# Designing a minibinder for a GTA-gp10 family protein

The target was a GTA-gp10 family protein from the Rhizobium/Agrobacterium group, or possibly one domain of it. Its binding site combined hydrophobic and charged helical surfaces with neighboring loops.

Target sequence: MANPHRGHVPLQAGDREYRISYGINSLCELEEAFGKSIQKIIDEDISDGKDIRMSSVRKIVWAGLIDQDSDMTLKDAGDIADLAGIPACMAAIGKAFALAFPEAKGGRNPRKPRE

Starting binder, 94 residues: SMEDIAEELLREFEEGVERGAEIEDLEEIFERIVKKYGVDRYEVEREEYRGKIYYVFKAAPEEGDVILIVVDPETMKPRLFQLRMAPFAALLKQ

A model of the two together, with the target as the first chain:
């Protein structure tokens, strides 16, 4: 009934399909894993797309996998990312982030005078 | 700019908390500031993680920009995240 997670995205790795999603805790986990702010992670490790490193992909995928399964280890997430391949991982990451942090809801008429 | 709005929001949240603000007061502060800057798209959501509720104050001052201020109601310490979503938007436009 209640779904505490926002939308999730499938990530196919070998014969298994995993789910990734991001939430506020994911941002905290990413900042700790990279040692820098989420904005810097986006700007430095993602934004070019052409310099994306597998070590960065593994951490970002891991943060998305643990949002669905908190017992996922970084090593297992790395194996999953390796099997899925960078292009599939980046597509899933991009979609999952967009689902998690869309522009504010209420898009019909953003002016809301009532409380 | 996104940075100016985010910095003012965080400062006002911190000052409000120092004065004993509750979540409802932070919502009022949030709305005043986003309206001051003409931000039309904003919302406040609750997020549950491991049985704990967090309040997420979300503002989108321009397309592709997301400001999040996360408040744990047990500590009332606000935490700011700024996300420029352009890299993800470029991937999604394929």
């Amino acid at each position: 009934m209640a779904n505490p997670h926002r939308g999730h995205v499938p990530l196919q790795a070998g014969d298994r399909e995993y789910r990734i999603s991001y939430g506020i805790n994911s941002l905290c986990e990413l900042e700790e894993a990279f040692g820098k702010s989420i904005q810097k992670i986006i700007d430095e490790d993602i934004s070019d797309g052409k310099d994306i490193r597998m070590s960065s992909v593994r951490k970002i995928v891991w943060a998305g996998l643990i949002d669905q399964d908190s017992d996922m280890t970084l090593k297992d997430a790395g194996d999953i990312a390796d099997l899925a391949g960078i292009p599939a991982c980046m597509a899933a990451i991009g979609k999952a982030f967009a689902l998690a942090f869309p522009e504010a809801k209420g898009g019909r008429n953003p002016r809301k005078p009532r409380e | 700019s996104m940075e100016d709005i985010a910095e003012e929001l965080l400062r006002e949240f911190e000052e409000g908390v120092e004065r004993g603000a509750e979540i409802e007061d932070l919502e009022e502060i949030f709305e005043r500031i986003v309206k001051k800057y003409g931000v039309d798209r904003y919302e406040v959501e609750r997020e549950e993680y491991r049985g704990k509720i967090y309040y997420v104050f979300k503002a989108a001052p321009e397309e592709g920009d997301v400001i999040l201020i996360v408040v744990d109601p047990e500590t009332m310490k606000p935490r700011l995240f700024q996300l420029r979503m352009a890299p993800f938007a470029a991937l999604l436009k394929q």

All structures and effects on binding came from computational prediction rather than measurement.

Initially, the binder's third helix rested on the target's I42, I46, G94 and F97, while its strands covered the target's I24, L27, I38 and F101. Each mutant was built from the running best and compared with it. Replacements always refer to the binder.

## L83V

As long as L83V was included, the binder was predicted to fall far short of the running best. The leucine, on strand 4, had reached the target's L27, I38, I42 and F101, whereas valine reached only F101. The shorter side chain probably left this hydrophobic patch underfilled.

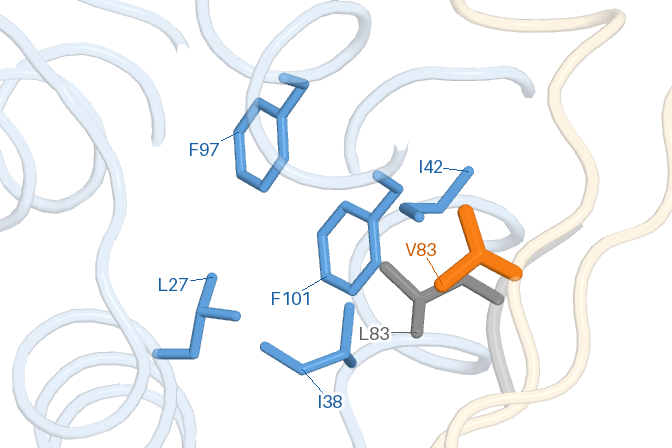
L83V near the target's L27, I38, I42 and F101, with the old side chain gray, the new one orange and target residues blue. Each close-up shows one of several predicted models, with close polar atoms joined by dashes; the description keeps to bonds found in a majority of the models.

## D40E + Y49L + F88M

Our calculations indicated that D40E + Y49L + F88M strongly disfavored complex formation. The binder's D40 had made no lasting contact, but its Y49 had hydrogen-bonded to the target's N25, and its F88 had nestled among the target's I42, I46, G94 and F97. The mutant could not be placed reliably, leaving the cause unresolved.

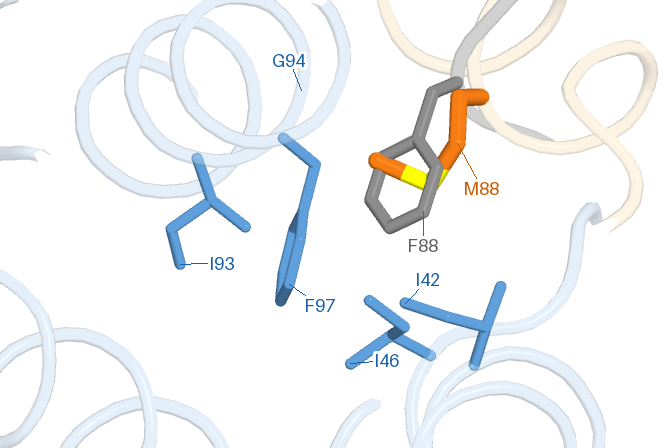
F88M near the target's I42, I46, G94 and F97.

## Y49L + Q82T + R84S

Y49L + Q82T + R84S, applied to this binder, yielded a much looser predicted complex, again with an uncertain binding mode. On strand 4, the binder's Q82 and R84 had only grazed the surface around the target's Q39. Leucine could not supply tyrosine's hydrogen bond to the target's N25, though its own effect was not isolated.

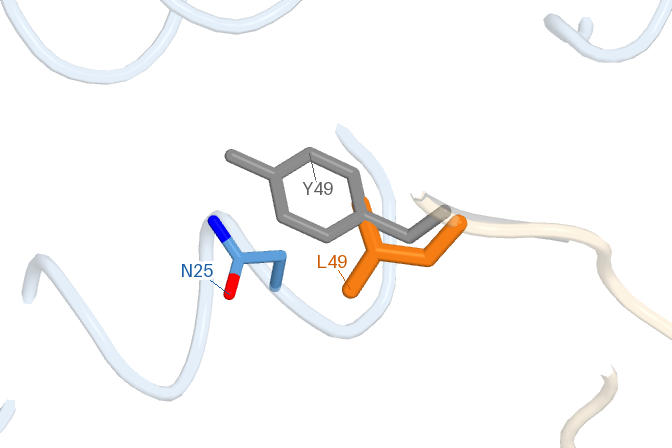
Y49L beside the target's N25, with the mutant laid onto the earlier pose.

## E3S + L83P + F88M

With E3S + L83P + F88M, the binder ranked far below the running best in predicted binding, and its pose shifted. Serine lost a faint contact with the target's Q39, while methionine retained phenylalanine's partners. Proline lost the target's L27 and I38, as valine had. Since proline also tends to distort strands, it was a plausible culprit.

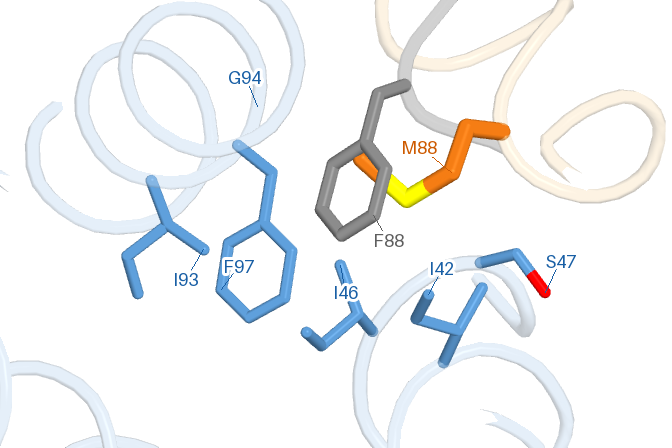
F88M among the target's I42, I46, G94 and F97.

## E31G + A60R + F88K

The modelled interface after E31G + A60R + F88K was far less stable, with no dependable pose. The binder's E31 had lacked a steady partner, and its A60 had touched the target's E103. Glycine can weaken a helix, and lysine brought charge to a position with hydrophobic partners, so either might have contributed.

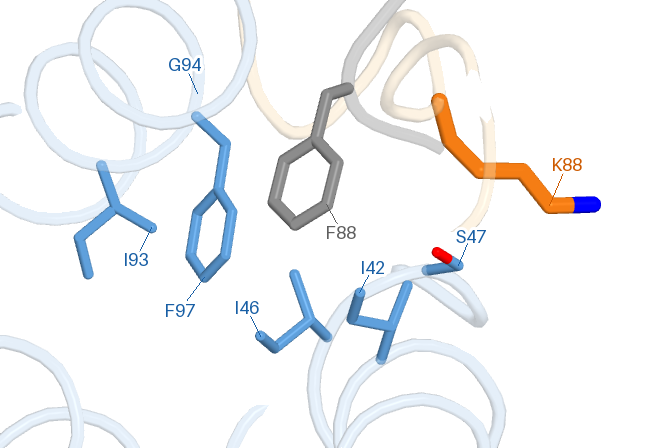
F88K near the target's I42, I46 and F97.

## V66I

Swapping in V66I produced a much stronger predicted binder, which became the running best. Valine, on strand 3, had made no persistent contact, but isoleucine reached the target's F101. The extra carbon probably extended the hydrophobic interface while preserving the branched shape that suits strands. Elsewhere, the binder's Q82 gained a hydrogen bond to the target's Q39, and its R84 a salt bridge to the target's D43.

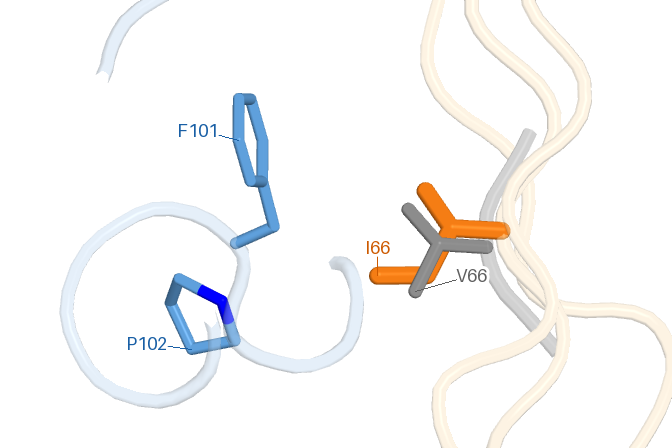
V66I beside the target's F101 and P102.

## K58Y + A59L + L91V

As long as it carried K58Y + A59L + L91V, the binder was expected to underperform the running best badly. Its K58 had hydrogen-bonded to the backbone of the target's P102, its A59 had lacked a stable contact, and its L91 had leaned on the target's I46, M90, I93 and G94. Losing lysine's amine or leucine's reach could have mattered, but no trustworthy pose emerged to distinguish them.

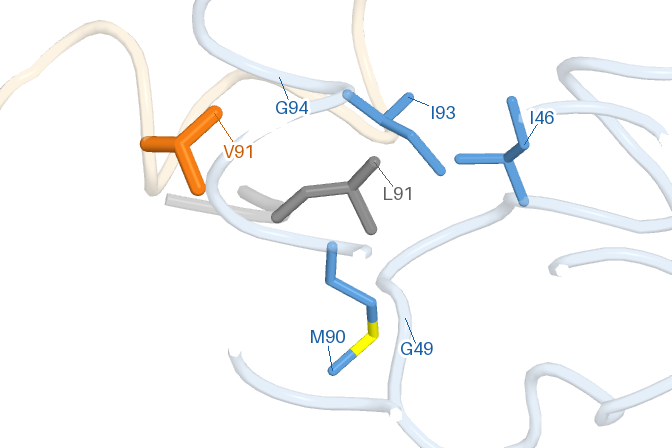
L91V near the target's I46, M90, I93 and G94, with the mutant laid onto the earlier pose.

## Y49M + A89Y + L92A

Our calculations indicated that Y49M + A89Y + L92A favored complex formation, and all three were carried forward. Methionine still touched the target's N25 without hydrogen-bonding, so that bond was apparently dispensable here. On helix 3, the new tyrosine reached the target's A98 and E103 from a previously idle position, while the new alanine kept the target's G94 and K95 but lost A91. The added aromatic surface may have helped, although the replacements were not tested separately.

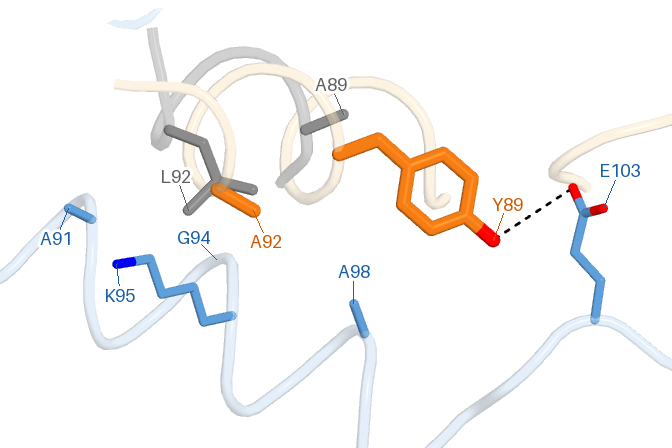
L92A and A89Y near the target's G94, K95, A98 and E103.

## E43Y + F81I + Y89H

E43Y + F81I + Y89H yielded a far looser binder in the prediction. Tyrosine gave up glutamate's marginal contacts with the target's A104 and K112. On strand 4, isoleucine kept the target's L27 and I38 but lost E31, and histidine kept the target's E103 but lost A98. Shrinking both rings' footprints plausibly left the surface less well covered.

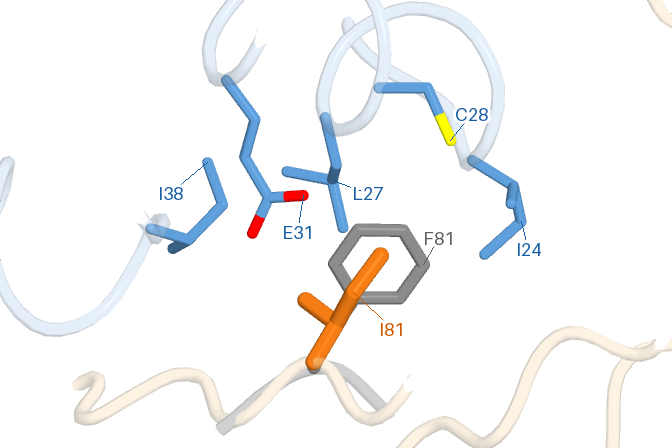
F81I near the target's L27, E31 and I38.

## R84P

With R84P, the binder likely ranked alongside the running best in computed affinity, and the replacement was not kept. The salt bridge to the target's D43 disappeared, but proline settled against the target's Q39 and I42. This contact and rearranged polar interactions elsewhere may have compensated.

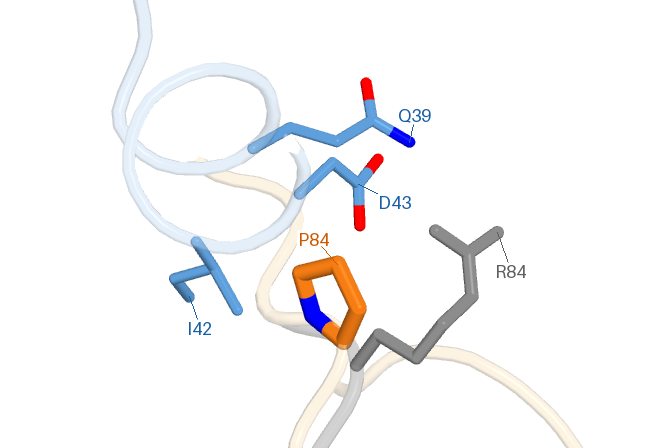
R84P beside the target's Q39, I42 and D43.

## V70I + R79Y + F88Y

The interface after V70I + R79Y + F88Y was predicted to be much less stable, and its geometry was uncertain. The binder's V70 had touched the target's I24, and its R79 had paired with the target's E31. The mutant removed that positive charge and added a hydroxyl to the ring facing the target's hydrophobic helices. Either could have been costly.

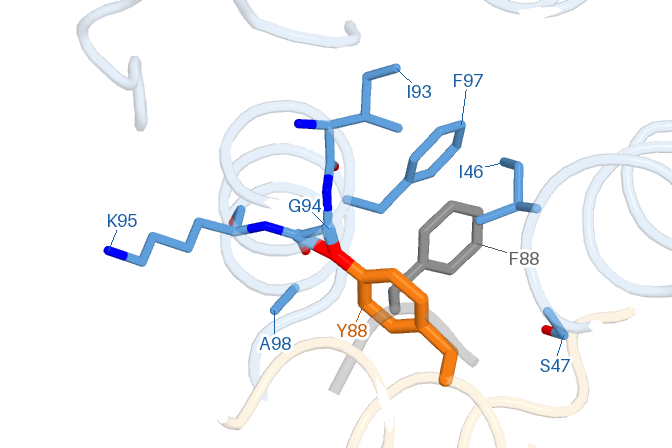
F88Y near the target's I46, I93, G94 and F97.

## D40K + Q82N + Y89R

Swapping in D40K + Q82N + Y89R left predicted binding about level, so the running best stayed. Lysine lost aspartate's salt bridge to the target's R108, and asparagine preserved the hydrogen bond to the target's Q39. Arginine exchanged tyrosine's contacts for a salt bridge with the target's E103. Gains and losses may have cancelled.

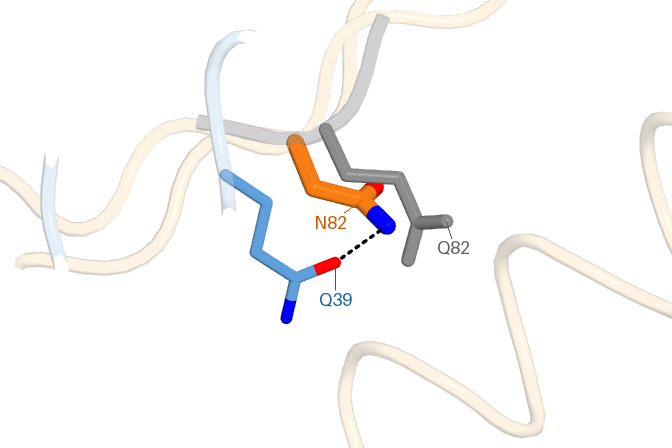
Q82N beside the target's Q39.

## R79I + R84L + Y89E

As long as R79I + R84L + Y89E was present, the binder was predicted to trail the running best. Salt bridges to the target's E31 and D43 vanished, with leucine only brushing the target's I42 and D43. Glutamate lost tyrosine's hold on the target's A98 and E103. Together, the replacements made the binder more negative opposite acidic residues, a likely disadvantage.

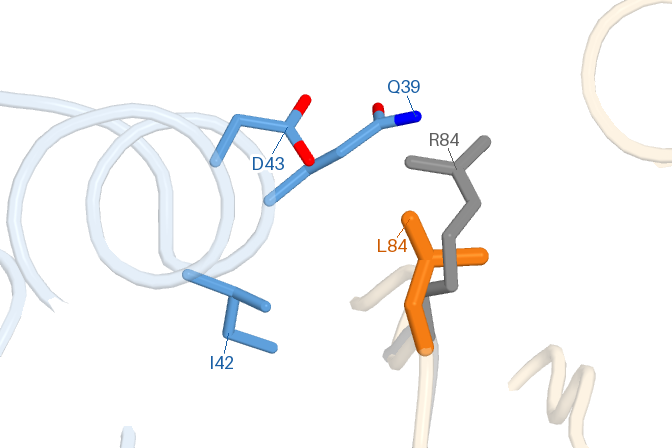
R84L near the target's Q39, I42 and D43.

## R84D

Our calculations indicated that R84D disfavored complex formation. Aspartate put a negative charge next to the target's D43, and the binder's I66 also lost the target's F101. Because proline had been tolerated here, repulsion seemed a better explanation than the missing salt bridge alone.

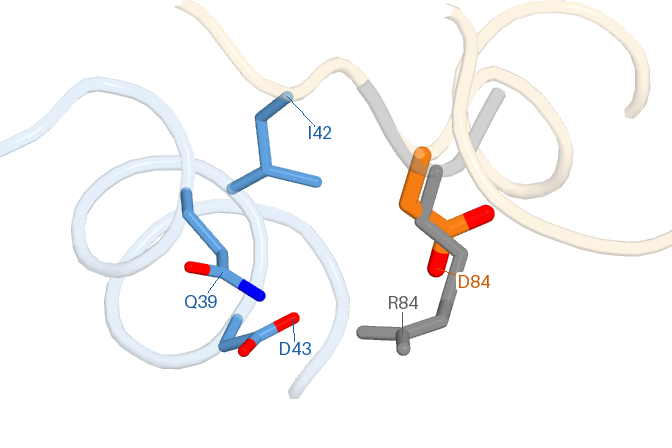
R84D near the target's Q39, I42 and D43.

## F88Y

F88Y, applied alone, yielded a much looser modelled complex. Tyrosine kept the target's I42, I46, G94 and F97, exchanging I93 for A98, while the binder's L83 lost the target's L27. These modest shifts did not fully explain so large a drop. Accommodating a polar hydroxyl in a snug hydrophobic pocket may have been the problem.

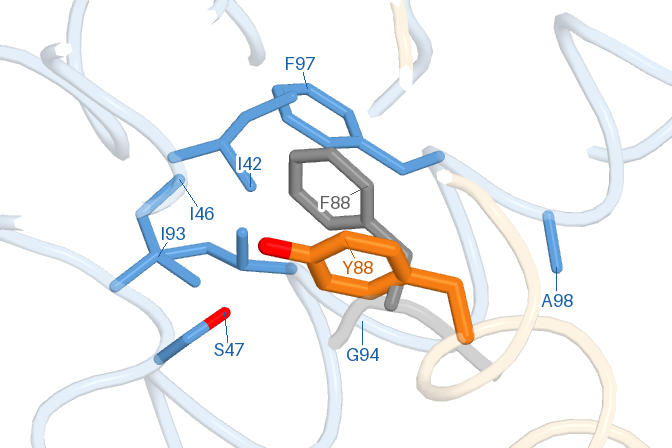
F88Y among the target's I42, I46, I93, F97 and A98.

## Y54R + A60S + A90K

With Y54R + A60S + A90K, the binder ranked above the running best in predicted binding and took its place. On strand 2, arginine touched the target's I24 and hydrogen-bonded to its N25, where tyrosine had found no steady partner. Serine turned alanine's glancing contact with the target's A104 into a hydrogen bond to that residue's backbone. On helix 3, lysine formed a new salt bridge with the target's D48. Any of these polar additions could have helped.

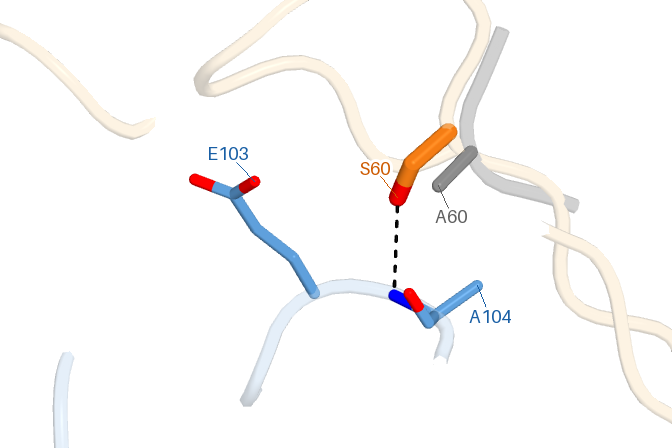
A60S near the target's E103 and A104.

## S60I + R79H + K90N

The computed interface after S60I + R79H + K90N was far less stable, and the pose moved. Isoleucine still touched the target's A104 but lost the hydrogen bond. Histidine made a hydrogen bond to the target's E31 in place of a salt bridge, and asparagine lost the target's D48. These polar losses probably added up.

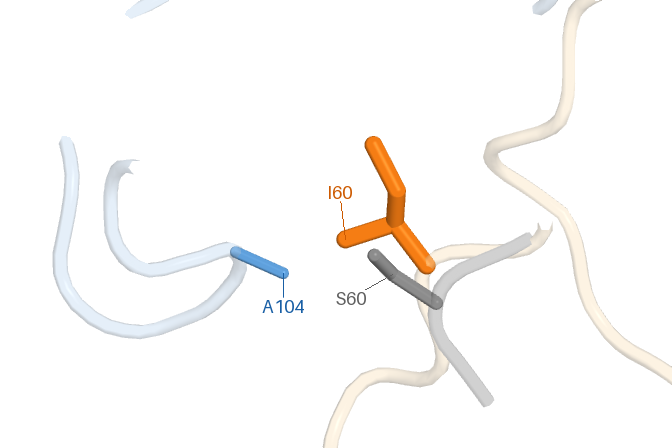
S60I beside the target's A104, with the old binder laid onto the new pose.

## The final design and what the target wants

The best design carried Y49M + Y54R + A60S + V66I + A89Y + A90K + L92A. It was predicted to bind far better than the start, with a confidently modelled interface.

Final binder: SMEDIAEELLREFEEGVERGAEIEDLEEIFERIVKKYGVDRYEVEREEMRGKIRYVFKASPEEGDIILIVVDPETMKPRLFQLRMAPFYKLAKQ

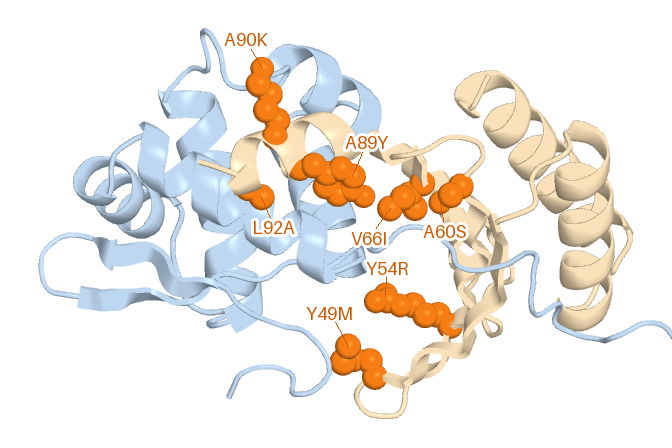
The final complex, with the target pale blue, the binder pale orange and side chains differing from the start as orange spheres.

Above all, the predictions favored a well-filled hydrophobic center. The clearest evidence supported the binder's I66 against the target's F101, its L83 spanning the target's L27, I38, I42 and F101, and its F88 among the target's I42, I46 and F97. Support for rings at binder positions 81 and 89 was weaker, and arginine at 89 was tolerated in combination.

Around that center, the predictions favored positive charges at binder positions 79 and 90, facing the target's E31 and D48, and hydrogen-bond donors at 54 and 60, facing the target's N25 and A104. These preferences came only from combined replacements. Binder position 84 accepted either arginine or proline.

The changes to avoid, according to the predictions, were shortening the binder's L83, adding a hydroxyl to its F88, and placing a negative charge opposite the target's D43.